User: What is the target, and how does the starting design sit on it?

Target sequence: MSYKALITLELDSGEEAKTVYEAILPEARNMPSERTRAFIIRDGKEIRLTVEADTSSSLRAALNSYLSWLSSIVKTVKYVREVETYGRKNTS

Starting design: SLLELVKEALKQLLEMGKESAVYVEAEVTKDEDDINVIVEFEGFPNFSIVFRGLAEEDEEGLSEEEIEEEIEEYAEELIEEYNQ

Co-folded model of the target and the binder:
């Protein structure tokens, strides 16, 4: 593997980071390409995703996919937490 | 190329926060064999990407300083457009 990128994302809390981590973990595990590898870890509020690929073109494609997934996941997590904080009724 | 890869990643990072953040700053630095891209949003989580070990597939004779300057100039253009 000649090409590497390390993506670091810092969330507002460890709970948010855990949620994002658990959402993206299946995607990293099921990456279909034999020419790319991804490793994800969480350390507190940080998520670290390492992507390795055989060619720069493969790395670019993988990054595009992971950044797109991270974008969707992070936006969803932030939206859900805002709704829970702002408008949730206490019924329990 | 490395230069194009970094530019595309930077563009995609900025797009991630576009509808959520009210302001963005980005910093691009070179440290040994790494290119670091850091994007800081107001209203969205911060991201960074480190591109590692890519010197061998390179940039038509550009020095490390020229590569950094090219990426910084591109980042400034995107940020100016973003903050309009």
């Amino acid at each position: 593997m000649s090409y590497k990128a390390l993506i670091t994302l810092e969330l507002d809390s460890g709970e948010e980071a855990k949620t994002v981590y658990e959402a993206i973990l299946p995607e990293a595990r099921n990456m279909p390409s034999e020419r790319t590898r991804a490793f994800i870890i969480r350390d507190g509020k940080e998520i670290r995703l390492t992507v390795e690929a055989d060619t720069s073109s493969s790395l670019r494609a993988a990054l595009n996919s992971y950044l797109s997934w991270l974008s969707s996941i992070v936006k969803t997590v932030k939206y859900v937490r805002e709704v829970e904080t702002y408008g949730r009724k206490n019924t329990s | 190329s490395l230069l194009e890869l970094v530019k595309e990643a930077l563009k995609q990072l900025l797009e991630m926060g576009k509808e959520s953040a009210v302001y963005v700053e980005a910093e691009v630095t070179k440290d040994e064999d790494d290119i670091n891209v850091i994007v800081e949003f107001e209203g969205f989580p911060n991201f960074s990407i480190v591109f590692r070990g890519l010197a061998e597939e390179d940039e038509e004779g550009l020095s490390e300083e020229e590569i950094e300057e090219e990426i910084e100039e591109y980042a400034e253009e995107l940020i100016e457009e973003y903050n309009q």

Expert: The target is a Pcc1-like subunit of the KEOPS complex from Thermoprotei, and the design is an 84-residue minibinder. All structures and binding outcomes here are computed, and none is measured.

The binder's third strand and preceding loop pair with a target strand, through backbone hydrogen bonds to Lys4, Leu6, Thr8 and Glu10. Its first helix lies against a target helix, where binder Leu5, Leu13 and Met16 supply hydrophobic packing and binder Glu8 forms a salt bridge with target Arg60.

User: Taking that design as the reference, what does L54K do? Binder Leu54, on the third strand, rests against target Tyr3.

Expert: Predicted affinity is about the same, so the reference stays. The lysine only grazes target Ser2 and Tyr3, suggesting that the leucine's contact is dispensable.

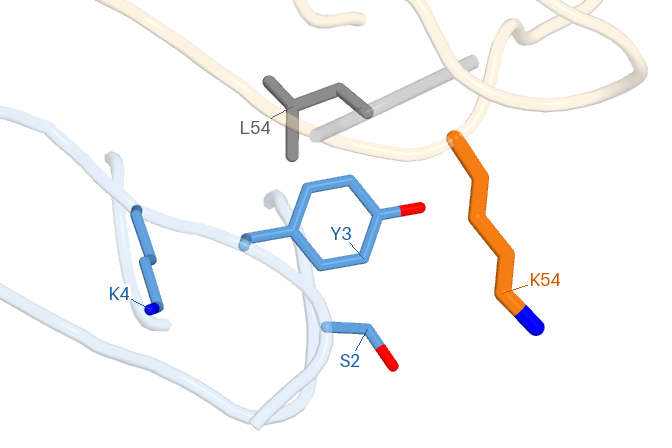
L54K beside target Ser2, Tyr3 and Lys4, with the old side chain gray, the new one orange and target residues blue. These views use one predicted model apiece and draw its polar contacts as dashes; the discussion ignores those that don't recur across predictions.

User: And L5E, in the first helix, where the leucine touches target Leu59 and Arg60?

Expert: This variant has lower predicted affinity and is set aside. Glu5 forms a salt bridge with Arg60 but leaves Leu59, while binder Glu8 loses its own bridge. The swap apparently sacrifices hydrophobic packing just to relocate a charge pair.

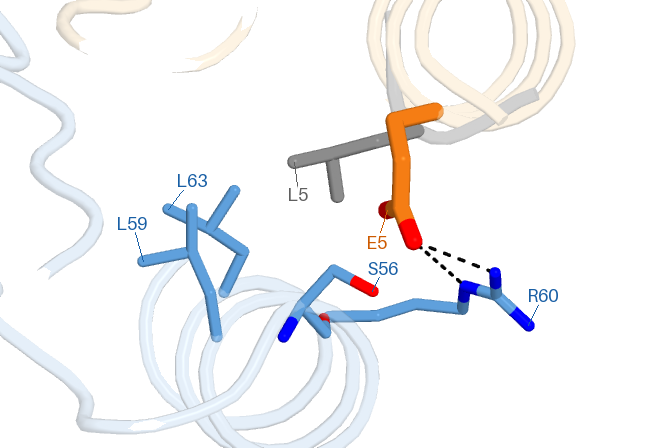
L5E with target Ser56, Leu59, Arg60 and Leu63.

User: Binder Glu56, in a loop, just brushes target Ser2. How does E56D fare?

Expert: It leaves predicted affinity essentially unchanged, and Glu56 stays. The shorter aspartate has no stable target contact, but there is little to lose in this pose.

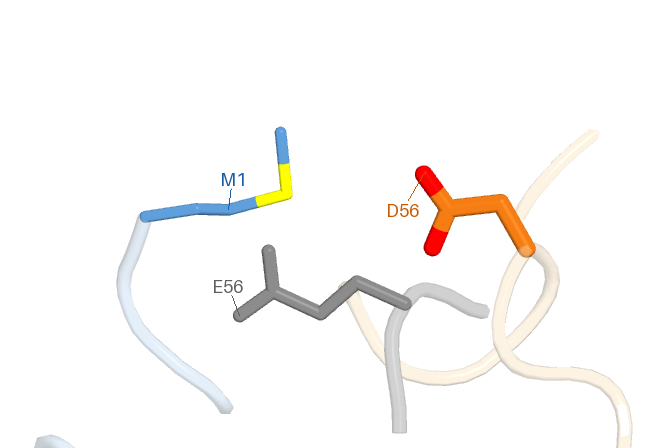
E56D near target Met1, with the old binder overlaid on the new pose.

User: What about F51V? That third-strand phenylalanine contacts target Ala5 and Leu63.

Expert: Predicted affinity is higher, making this the reference. Valine keeps only Ala5, but elsewhere binder Leu13 reaches target Ile7, and binder Asn46 and Glu56 gain hydrogen bonds to target Glu10 and Ser56. Binder Gln12 loses target Asn64, and binder Met16 leaves target Leu67. A small, beta-branched side chain suits a strand and may let the chains settle together differently.

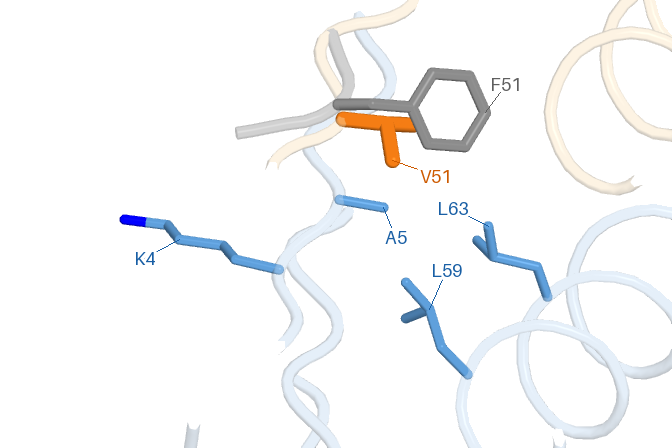
F51V with target Lys4, Ala5, Leu59 and Leu63.

User: In this reference, first-helix Glu8 pairs with target Arg60 and hydrogen-bonds to target Asn64. What happens with E8P?

Expert: Predicted affinity is lower, so the swap is dropped. Proline hardly reaches Asn64 and offers Arg60 no charge. Lacking a backbone NH, it may also distort the helix. A new salt bridge from binder Glu15 to target Lys75 evidently does not compensate.

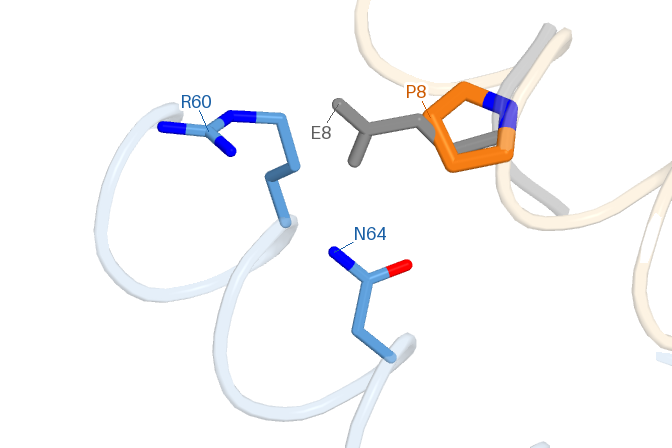
E8P with target Arg60 and Asn64.

User: How does L5E do on this reference, where binder Leu5 touches target Leu63 as well as Leu59 and Arg60?

Expert: Here predicted affinity is far lower, and Leu5 stays. The complex cannot be modelled with confidence. Plausibly the leucine now sits deeper in a hydrophobic patch, where a charge would be costly to bury.

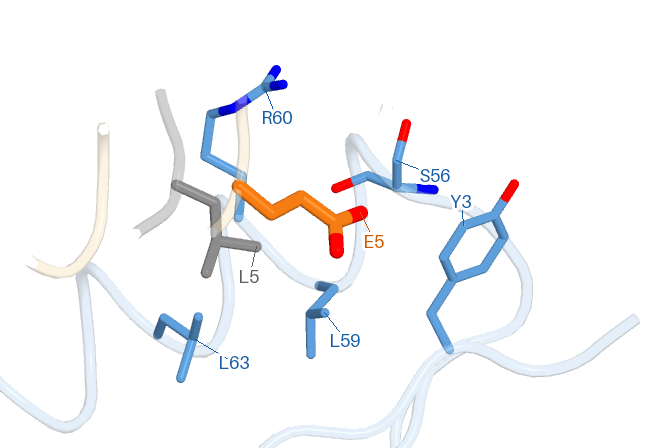
L5E with target Tyr3, Ser56, Leu59, Arg60 and Leu63.

User: And E8D/E15L, both in the first helix? Glu8 engages target Arg60 and Asn64, while Glu15 skims target Lys75.

Expert: The pair becomes the reference, with higher predicted affinity. Asp8 retains the salt bridge and hydrogen bond and also nestles against Asn64, while Leu15 still only skims Lys75. The shorter acid may fit more snugly, or leucine may stabilize the helix, but neither swap can be credited separately.

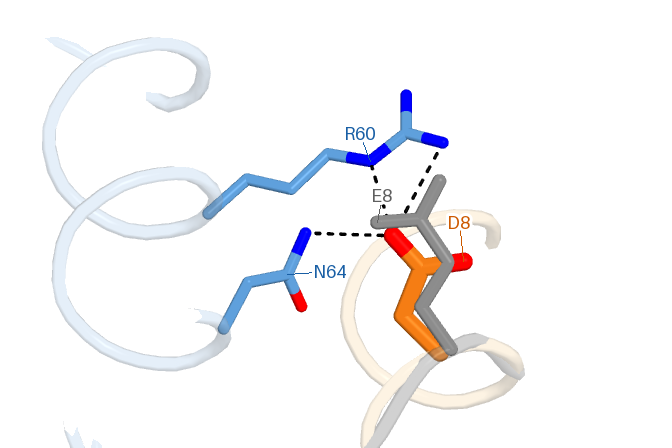
E8D with target Arg60 and Asn64.

User: Binder Val51 rests on target Ala5. What does V51L give?

Expert: Much lower predicted affinity, so valine is kept. Leucine still touches Ala5, and binder Asn46 stops packing against target Glu10, but the contacts hardly explain so large a drop. Since valine also beats phenylalanine, a compact, beta-branched shape may be what this position needs.

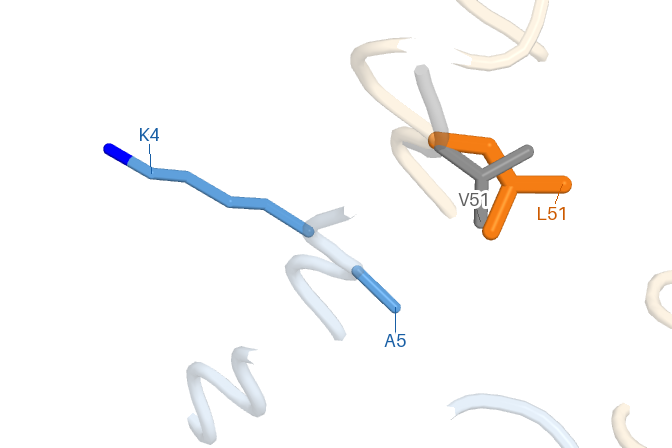
V51L with target Lys4 and Ala5.

User: What about L5Y/D8A? Binder Leu5 covers target Leu59, Arg60 and Leu63, and binder Asp8 engages Arg60 and Asn64.

Expert: Predicted affinity is far lower, and neither swap is kept. No reliable pose emerges. Tyrosine may crowd the leucine's site, and alanine can make neither the salt bridge nor the side-chain hydrogen bond, so either could be responsible.

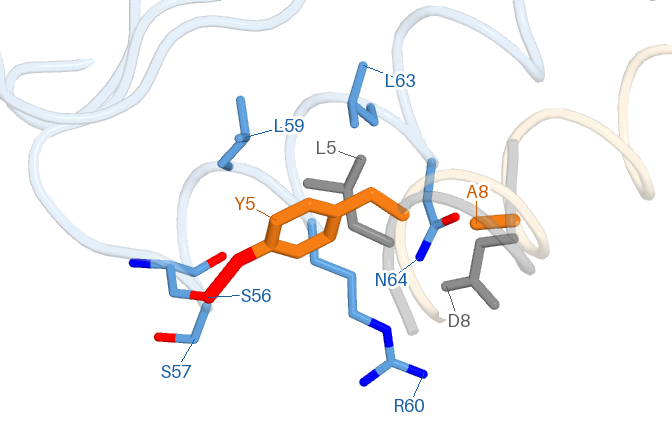
L5Y/D8A with target residues including Leu59, Arg60, Leu63 and Asn64.

User: And D8H/V50I? Besides Asp8 with its Arg60 and Asn64 contacts, this changes third-strand Val50, whose backbone bonds to target Leu6.

Expert: The reference holds, as the variant's predicted affinity is lower. His8 keeps the Asn64 contacts but loses the salt bridge. Ile50 preserves the backbone bond and adds packing against Leu6. The missing charge pair is the likelier cause, though this variant cannot separate the two swaps.

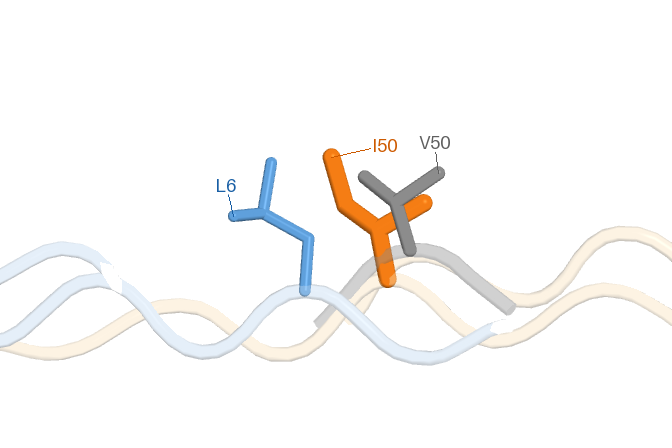
V50I with target Leu6.

User: In the first helix, Glu4 grazes target Arg60, and Leu5 lies against target Leu59, Arg60 and Leu63. What comes of E4G/L5K?

Expert: Predicted affinity is much lower, with no trustworthy pose, and both swaps are discarded. Lysine would bring a positive charge to a hydrophobic patch beside an arginine, and glycine tends to loosen helices. Both could contribute.

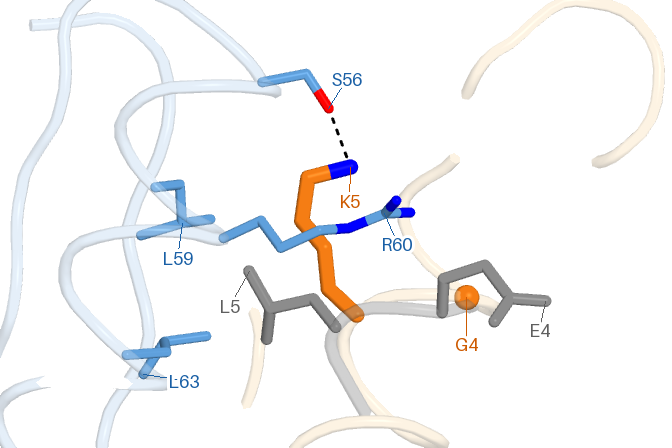
E4G/L5K with target Ser56, Leu59, Arg60 and Leu63.

User: Binder Asn36, on the second strand, has no lasting contact with the target. What does N36I do?

Expert: It gives higher predicted affinity and joins the reference. Ile36 makes no lasting contact either, so the interface does not explain the gain. Isoleucine favors strands more than asparagine does and may steady the binder's own sheet.

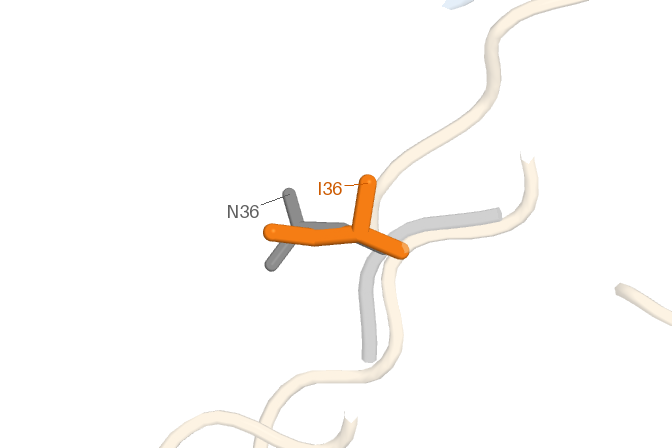
N36I, with no target residue close enough to be drawn.

User: How about R52E/I71L? Third-strand Arg52 bonds through its backbone to target Lys4, and third-helix Ile71 has no steady target contact.

Expert: Predicted affinity is lower for the pair, which is not carried forward. Glu52 keeps the backbone bond, and Leu71 stays clear of the target. The contacts offer no explanation, and the cost could come from the charge reversal or from packing within the binder.

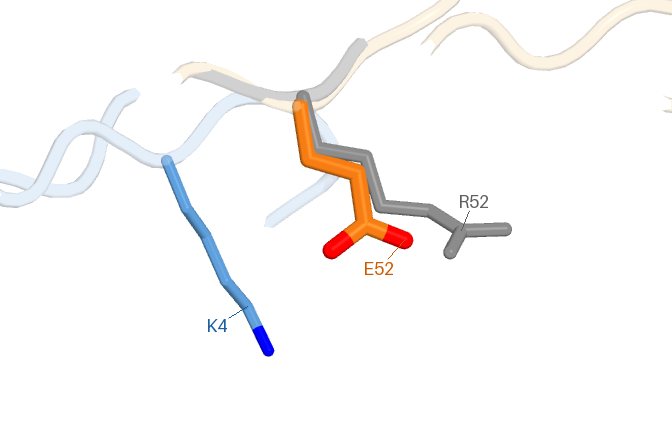
R52E with target Lys4.

User: What does D8K do, replacing the binder aspartate that meets target Arg60 and Asn64?

Expert: It makes predicted affinity far lower, so Asp8 remains. The pose becomes too uncertain to read. A positive side chain now replaces Arg60's negative partner, probably turning attraction into repulsion.

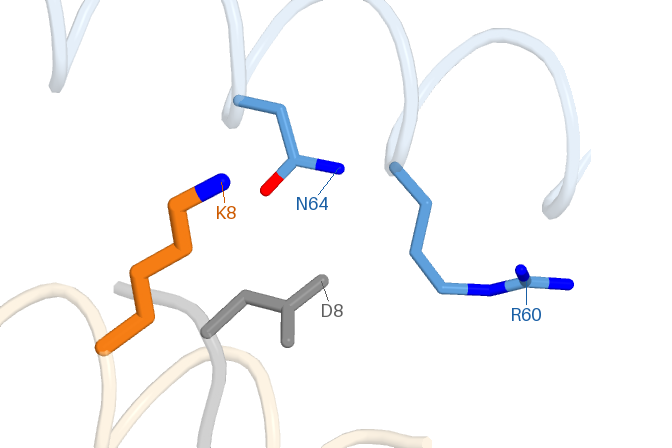
D8K with target Arg60 and Asn64.

User: And P45K/N46I, in the loop before the third strand? Pro45 touches target Leu9, and Asn46 holds target Glu10 through packing, a backbone bond and a further hydrogen bond.

Expert: This variant is set aside with much lower predicted affinity. Lys45 leaves Leu9 and only brushes target Glu10 and Glu46, while Ile46 retains just the backbone bond. Farther off, binder Val51 and Glu56 lose their contacts. Removing proline's rigidity or asparagine's polar group may unsettle the whole strand pairing.

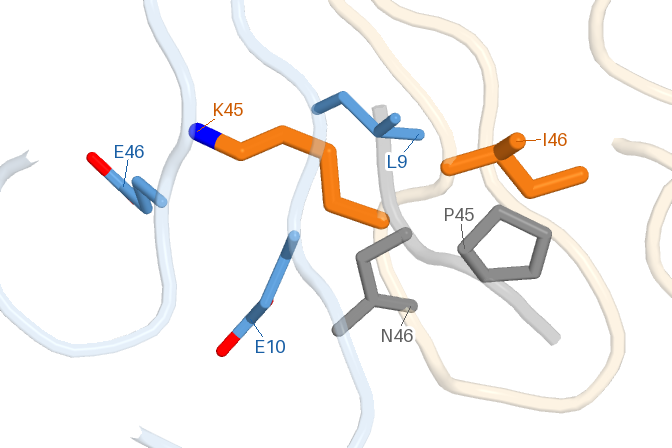
P45K/N46I with target Leu9, Glu10 and Glu46.

User: What does V50I do alone, at the binder position whose backbone pairs with target Leu6?

Expert: Predicted affinity hardly moves, and Val50 stays. Isoleucine again keeps the bond and adds packing against Leu6, with no evident benefit. That points to histidine as the cause of the loss in D8H/V50I, although the reference has since gained N36I.

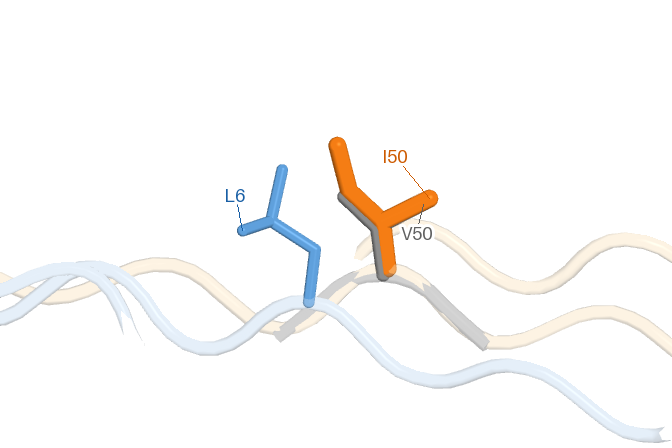
V50I on its own, with target Leu6.

User: Binder Glu56 now hydrogen-bonds to target Ser56. How does E56I turn out?

Expert: Predicted affinity is far lower, and the glutamate is retained. Isoleucine's side chain cannot make that bond and finds no steady contact. A hydrophobic residue may also suit this loop poorly. The harmless E56D keeps the charge and comes from a design without the bond, so either reason could hold.

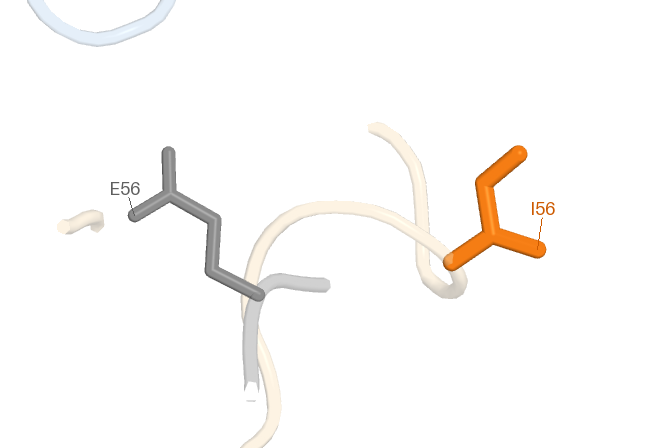
E56I with the old binder overlaid on the new pose and no target residue close enough to be drawn.

User: What about D8Y/R52K? Binder Asp8 engages target Arg60 and Asn64, and binder Arg52 pairs by its backbone with target Lys4.

Expert: With much lower predicted affinity, the variant does not replace the reference. Tyr8 keeps the Asn64 contacts without the salt bridge, and Lys52 keeps the backbone bond. Binder Leu2, Val51 and Glu56 all lose contacts. The bulky, uncharged tyrosine is the natural suspect given the other swaps there, but R52K is untested alone.

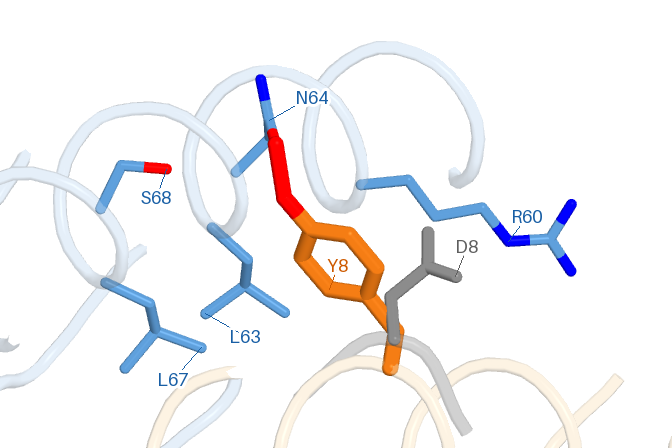
D8Y with target Arg60, Leu63, Asn64, Leu67 and Ser68.

User: Binder Phe47, at the start of the third strand, lies against target Leu9. What does F47N give?

Expert: About the same predicted affinity, so Phe47 stays. Asparagine still touches Leu9 and adds a hydrogen bond to the backbone of target Glu10. The neighboring loop rearranges: binder Pro45 moves from Leu9 to Glu10, and binder Asn46 bonds to Glu10 differently. Gains and losses seem to cancel.

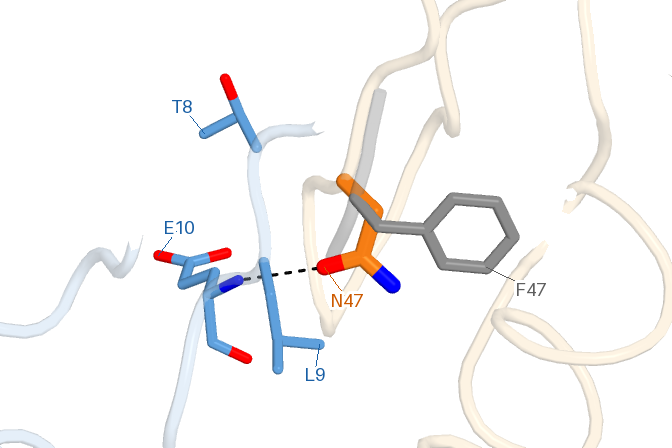
F47N with target Thr8, Leu9 and Glu10.

User: Which design comes out best overall?

Expert: The one carrying E8D/E15L/N36I/F51V. Its predicted affinity is far higher than the starting design's, and its interface is modelled with confidence.

Final design: SLLELVKDALKQLLLMGKESAVYVEAEVTKDEDDIIVIVEFEGFPNFSIVVRGLAEEDEEGLSEEEIEEEIEEYAEELIEEYNQ

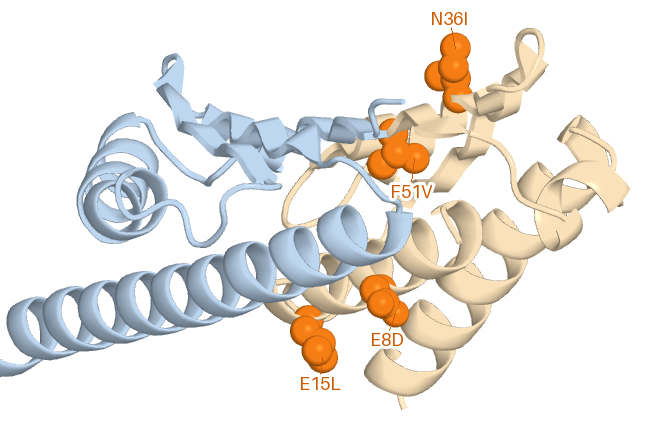
The final complex, with the target pale blue, the binder pale orange and side chains that differ from the start as orange spheres.

User: So what does this target want from a binder?

Expert: The predictions favor a strand paired with target Lys4 through Glu10, alongside a helix covering the target's hydrophobic surface. On that helix, they favor leucine at binder position 5 against target Leu59 and Leu63, and an acid at position 8 for target Arg60 and Asn64. Binder Leu13 and Met16 extend the hydrophobic contact, though neither is varied.

On the strand, compact valine is preferred at position 51, over target Ala5. The flanking loops do best keeping Pro45 with Asn46, and an acid at position 56. Away from the interface, isoleucine is favored at position 36. Binder positions 47, 50 and 54 tolerate the swaps tried.

The predictions argue against a charge at binder position 5, loss or reversal of the charge at 8, leucine or phenylalanine at 51, and isoleucine at 56.